Shaping a minibinder against a Penicillium RNase III domain protein

The target was an RNase III domain-containing protein from Penicillium, possibly a single domain of it: MVRQLSLSSEEEVALAQIAGYRFKNKKLLEIAIQSRGSNFLWQGNERLSVLGQTTLTMCIELIGCATGQYKVEMDASRKELASRERLIQLGRNLGLAKFIRLGNSCPGTVAPGQMLSAVQALIAAIYLDSSMDIQQIMHVLNHMGLISGTYDQVLRYVE

The starting binder was an 82-residue miniprotein: SDDDEDNEDSLLSSVSKLKDGVRMLGEDLKEILLDNDDDEEARAILKSIKKAVKNSEDDDFLSGFFSSFDDDDDDDDDASSS

The two are predicted to dock like this:
Amino acid sequence: MVRQLSLSSEEEVALAQIAGYRFKNKKLLEIAIQSRGSNFLWQGNERLSVLGQTTLTMCIELIGCATGQYKVEMDASRKELASRERLIQLGRNLGLAKFIRLGNSCPGTVAPGQMLSAVQALIAAIYLDSSMDIQQIMHVLNHMGLISGTYDQVLRYVE
Amino acid sequence: SDDDEDNEDSLLSSVSKLKDGVRMLGEDLKEILLDNDDDEEARAILKSIKKAVKNSEDDDFLSGFFSSFDDDDDDDDDASSS
């Protein structure tokens, strides 16, 4: 099985600017941008993507708890901020498409599901690489536009 | 209030799922390494995950969160219950 090309220094810098985070372990970043059909060790980024969905949900719920949201408000926030369509559009607006590695049998445009998986996998990769640092992941999510700046109350609350 | 308790239950469930998912991912990597011990990428990722899990337990994120709900660390519970 042929390994995917590693990230170039230019690509690594560009992705760091997009996320507002510089990876300590570049291998986590390389996995996050590998689509399922790329024949990678972990079926591409699929496993990280599942973790990233959970990480984002946790952050949204933490914001809701720390800011005293009603249950209805938190339920609505979770649905809106973590919706498939929103995450796909955000990934496109961030310019992630050009970094996503497609398999040899899937040349061309990044599919919506591949974009969703990459956004979610990137979230998980950053969270793991930062040693599950809540402050770091909140800053990253805000930098990428996934959450608003109101998370400042959360950071003070958790500390 | 009831909303605060429900929201906290949702948060705790998500934290538990995340911790379980990270541990399962690490276990999957260990199984892969048993079959292919010389996979440098899998080894590097596993090392990073082990460090993240250890720091998560040491940081007491969940404990600190519960301390702010006045589950009282200066009360006589430590004296009377033991």

The site was largely helical. The binder's first helix ran from target K71 past E61, M58 and L51 to R47 and W42. Its second helix lay against target L28, I31, L128 and M132, and later phenylalanines reached target I134 and Y157. All structures and outcomes here are model predictions, untested by experiment. Each variant was built on the best design so far, the incumbent, and compared with it.

After L11W/I32L, the binder showed a large loss in predicted affinity. Binder L11, in the first helix, had nestled against target E61, L62 and C65, while I32 only grazed target L41, W42 and R47. The variant could not be placed reliably. Tryptophan may have been too bulky for the leucine's niche, though the two substitutions were not separated.

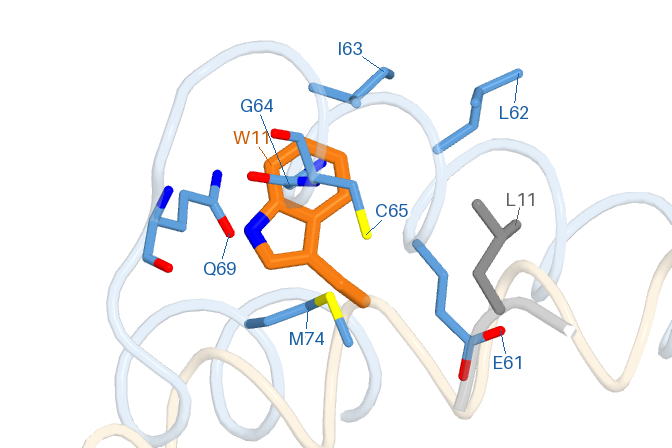
L11W overlaid on the earlier pose near target E61, L62 and C65, with the old side chain gray, the new one orange and target residues blue. These views use one predicted model apiece and draw its polar contacts as dashes; the text goes by what most predictions agree on, which may be fewer bonds.

Bearing S10Q/F61L, the binder was predicted to bind with about unchanged strength. Binder S10 had hydrogen-bonded to target E61, whereas glutamine simply rested against E61 and M74. In a binder loop, F61 had contacted target I134 and V158, and the smaller leucine only brushed V158. Neither original interaction appeared essential.

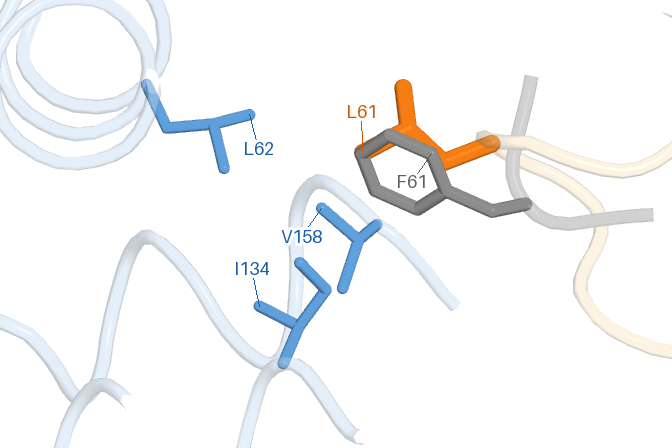
F61L with target L62, I134 and V158.

The effect of D4K on predicted binding was positive. Neither residue at this first-helix position touched the target steadily, and binder L25 even lost contact with target W42, so the contacts did not explain the gain. Lysine may have eased charge repulsion within the binder's very acidic N-terminus. D4K was carried forward.

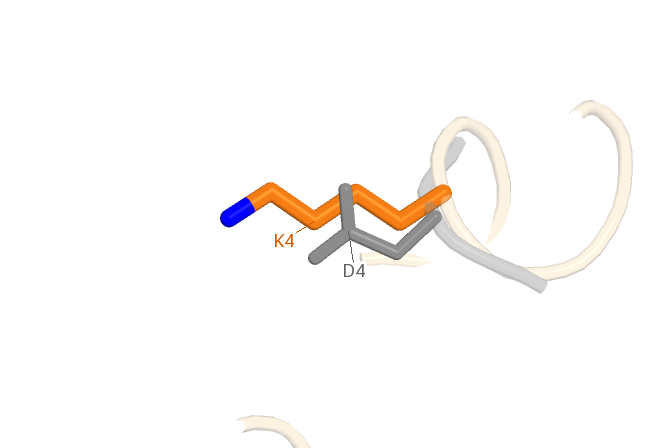
D4K, with no target residue close enough to draw.

When the binder carried L62H, its predicted affinity held roughly steady. This loop leucine had hardly reached the target's own L62. Histidine hydrogen-bonded to target Y127 and lay against M132 and I134, while smaller contacts shifted elsewhere. A richer set of contacts did not make a better design, and the incumbent stayed.

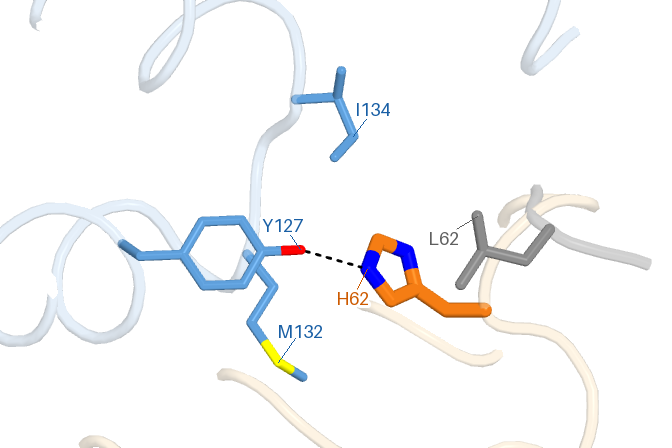
L62H with target Y127, M132 and I134, the old binder overlaid on the new pose.

N7L/D39E produced far looser predicted binding than the incumbent. Binder N7, in the first helix, had hydrogen-bonded to the backbone of target Q69 and touched M74, while loop residue D39 only skimmed target W42. No trustworthy pose emerged. Leucine's side chain cannot form hydrogen bonds, which made N7L the likelier cause, though it was not tested alone.

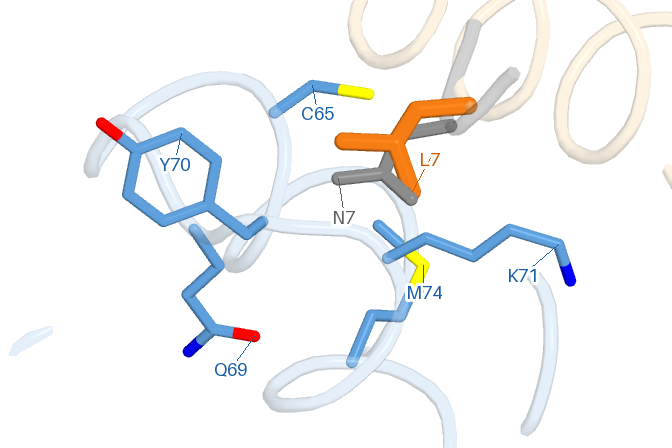
N7L with target C65, Q69, Y70, K71 and M74.

After S10T, the binder showed near parity with the incumbent in predicted affinity. Threonine kept a hydroxyl but, like the earlier glutamine, leaned on target E61 and M74 without the serine's hydrogen bond. This position seemed tolerant of different polar side chains.

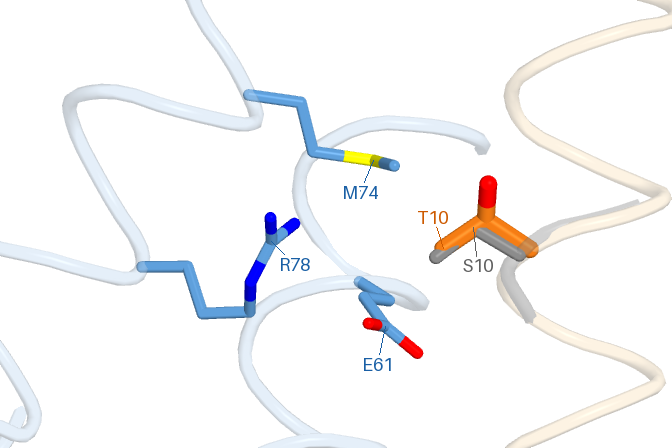
S10T with target E61, M74 and R78.

Bearing N55I/S68Y, the binder was predicted to bind less strongly. In the second helix, isoleucine touched target S131 as asparagine had, but offered no polar partner for it. In the third helix, binder S68 had met target Y157, whereas tyrosine found no lasting contact. Binder A52 and F61 also slipped from target S131 and V158, respectively. Either substitution could have been responsible.

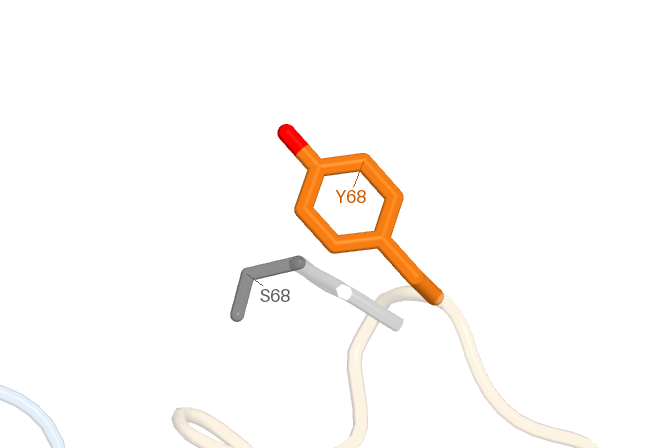
S68Y, the old binder overlaid on the new pose, with no target residue close enough to draw.

The effect of D3F/A44R on predicted binding was negative. Binder D3 had sat against target Y70 and K71, and phenylalanine engaged neither. In the second helix, R44 kept the backbone hydrogen bond to target N25 but lost the alanine's contact with K27. Binder L25 also left target R47. Both substitutions plausibly suited the nearby target lysines poorly, one removing a negative charge and the other adding a positive one.

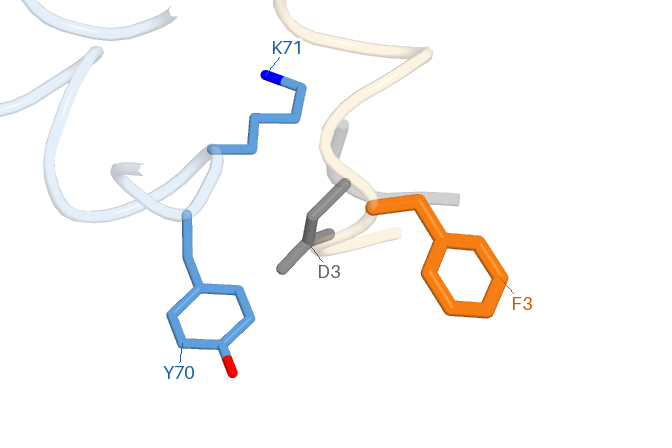
D3F with target Y70 and K71.

With V15Y/F65Q in place, the binder's predicted affinity stayed about level. Binder V15 had pressed against target M58, while tyrosine only grazed M58 and Y127. In the third helix, F65 had covered target L62, C65, A66 and Y157, and glutamine held none of them. The contacts did not explain why losing so much packing cost so little.

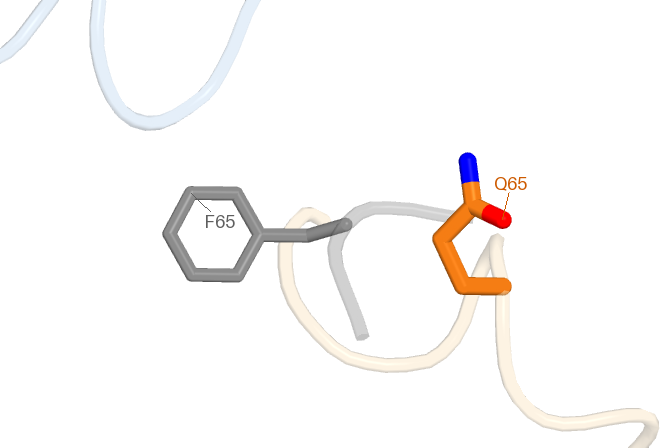
F65Q, the old binder overlaid on the new pose, with no target residue close enough to draw.

S14A/E41I produced much weaker predicted binding. In the first helix, alanine still touched target M58 but lacked the hydroxyl with which S14 had bonded to target E61. In the second helix, binder E41 had lain by target L5 and K27, and isoleucine met W42 instead. Losing the hydrogen bond, the acid beside a lysine, or both could account for the drop.

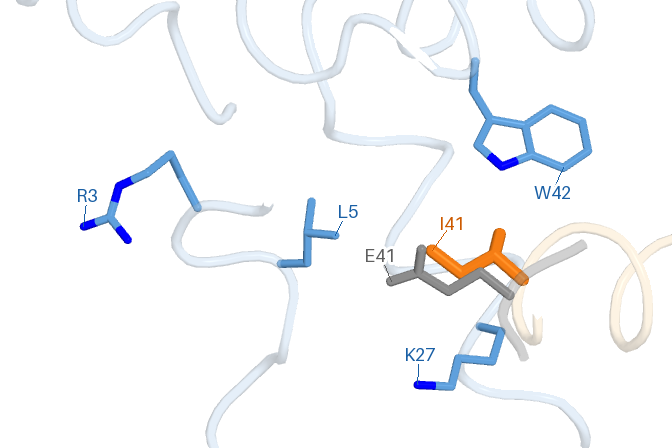
E41I with target R3, L5, K27 and W42.

After L25P/I45T, the binder's predicted affinity fell far below the incumbent's. Binder L25 had rested against target R47, and I45 had filled a hydrophobic patch formed by target L28, I31 and W42. The variant had no dependable pose. Proline probably disrupted the first helix, and threonine offered the patch a smaller, more polar side chain, but their shares could not be separated.

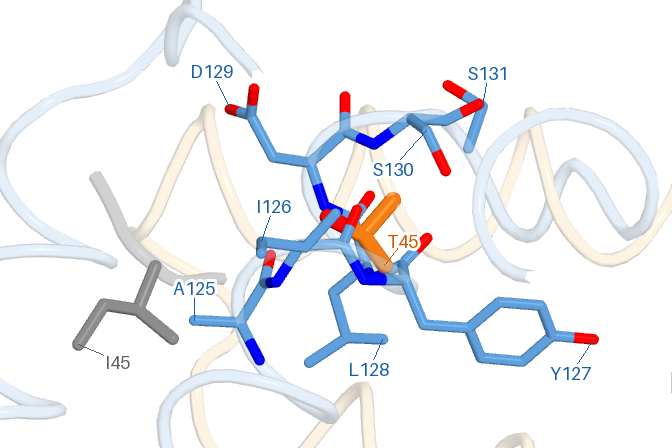
I45T overlaid on the earlier pose, with target residues A125 through S131.

Bearing D39K/L62F, the binder was predicted to hold the target less tightly. K39 lost the aspartate's faint contact with target W42, and F62 merely brushed target Y127, unable to form the hydrogen bond histidine had made. Binder E41, I45 and A52 parted from target K27, L28 and S131, respectively, suggesting that these loop substitutions together unsettled the second helix.

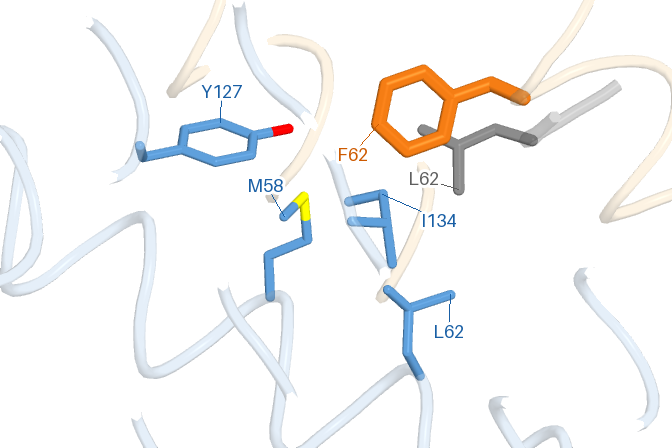
L62F with target M58, L62, Y127 and I134.

The effect of N7K/L25E on predicted binding was strongly negative. Binder N7 had supplied the hydrogen bond to the target Q69 backbone, and L25 the nonpolar contact with target R47. Glutamate might have paired with that arginine, but no credible pose was found. Both positions had now figured twice in large losses, always alongside another substitution.

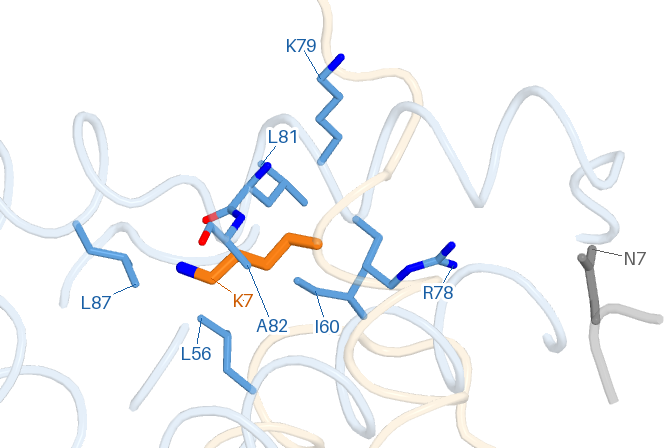
N7K overlaid on the earlier pose, with target residues including I60, R78, K79 and A82.

When the binder carried L18M/E41D, its predicted affinity rose. In the first helix, methionine kept the leucine's contacts with target M58 and Y127 but gave up L51 and T54. Binder D41 formed salt bridges with target R3 and K27, which the longer glutamate had not, and binder L25 regained target W42. Better charge pairing was a plausible explanation, though neither substitution was isolated. Both were carried forward.

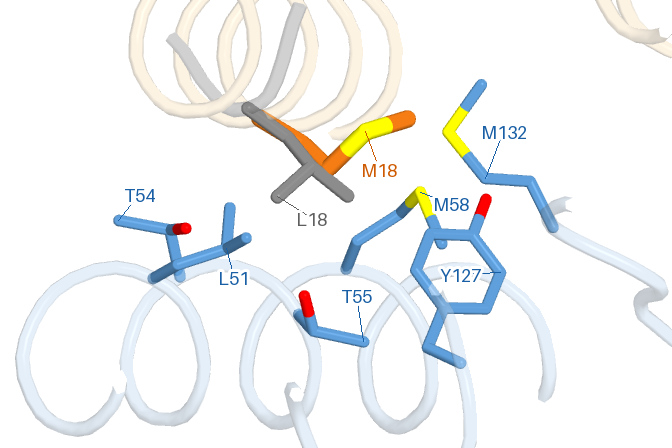
L18M with target L51, T54, M58 and Y127.

G21F/S48F produced predicted binding about equivalent to the incumbent's. Binder G21, in the first helix, had scarcely reached target L51, whereas phenylalanine spread over R47, V50 and L51. In the second helix, F48 traded the serine's hydrogen bond to target N25 for contact with L28, L128 and D129. Binder A44 also lost its bond to target N25, and I45 left target I31. The new packing may only have offset those losses.

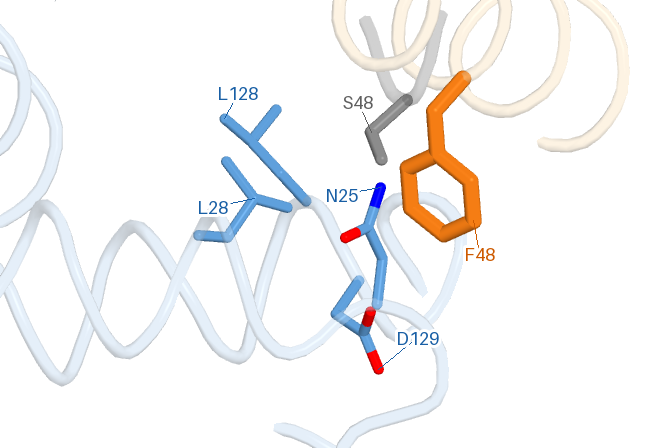
S48F with target N25, L28, L128 and D129.

After I45L alone, the binder showed a loss in predicted affinity. Isoleucine had touched target K27, L28, I31 and W42, and leucine kept only L28 and W42. The backbone hydrogen bond from binder A44 to target N25 disappeared too. Since these side chains are isomers, the patch apparently favored isoleucine's shape, beyond its hydrophobicity.

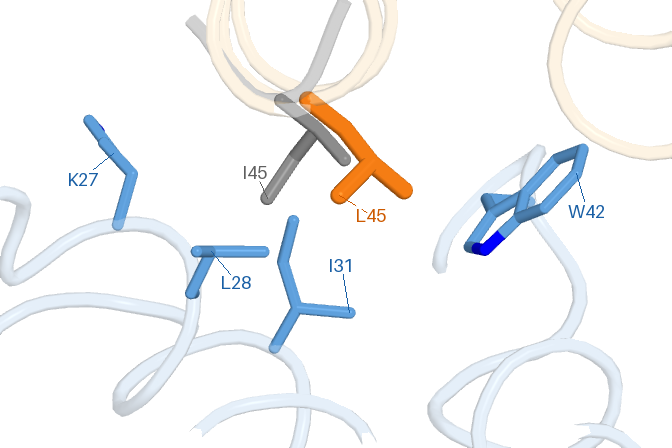
I45L with target K27, L28, I31 and W42.

Bearing G21Q/S56A, the binder was predicted to bind more strongly. Where glycine had offered almost nothing, Q21 lay along target V50, L51 and T54 and hydrogen-bonded to T54, which binder K17 now touched as well. In the second helix, A56 settled against target M132, which serine had only grazed. Both side chains seemed to suit their neighbors, so neither could take sole credit, and both were kept.

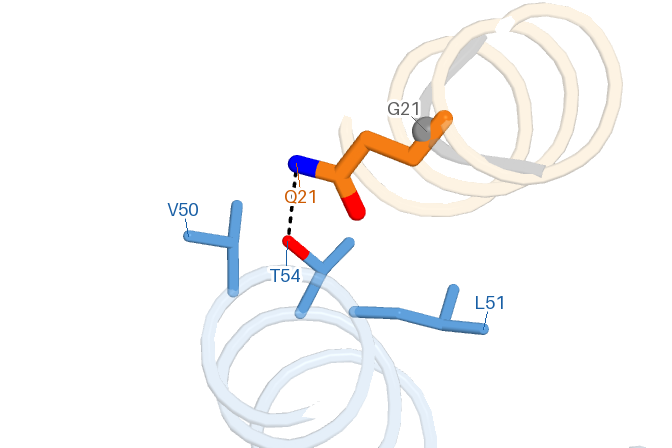
G21Q with target V50, L51 and T54.

The best design overall carried D4K/L18M/G21Q/E41D/S56A and was predicted to bind far better than the start, with a confidently modelled interface: SDDKEDNEDSLLSSVSKMKDQVRMLGEDLKEILLDNDDDEDARAILKSIKKAVKNAEDDDFLSGFFSSFDDDDDDDDDASSS

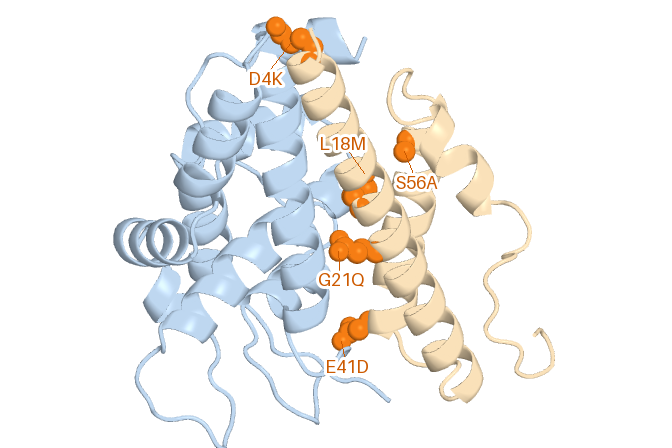
The final complex, with the target pale blue, the binder pale orange and the side chains that differ from the start as orange spheres.

For this target, the predictions favored two helices combining fitted hydrophobic side chains with well-placed polar ones. The clearest single preference at the interface was isoleucine at binder position 45, against target L28, I31 and W42. Paired substitutions also pointed to keeping binder L11 against target L62 and C65, and binder L25 against target W42 and R47. Methionine at 18 and alanine at 56 provided nonpolar partners for target M132.

Among polar contacts, the favored design had binder N7 bonding to the target Q69 backbone, S14 to target E61 and Q21 to target T54. It placed binder acids near target bases, with D3 by K71, D28 by R47 and D41 by K27. Away from the interface, lysine was favored over aspartate at binder position 4, while positions 10, 15, 61 and 65 appeared tolerant.

The predictions argued against even a conservative leucine at binder position 45 and, with the caution owed to paired substitutions, against tryptophan at 11, proline or glutamate at 25, and stripping the polar groups from 3, 7, 14 or 41. Adding aromatic bulk or extra contacts did not by itself ensure better predicted binding.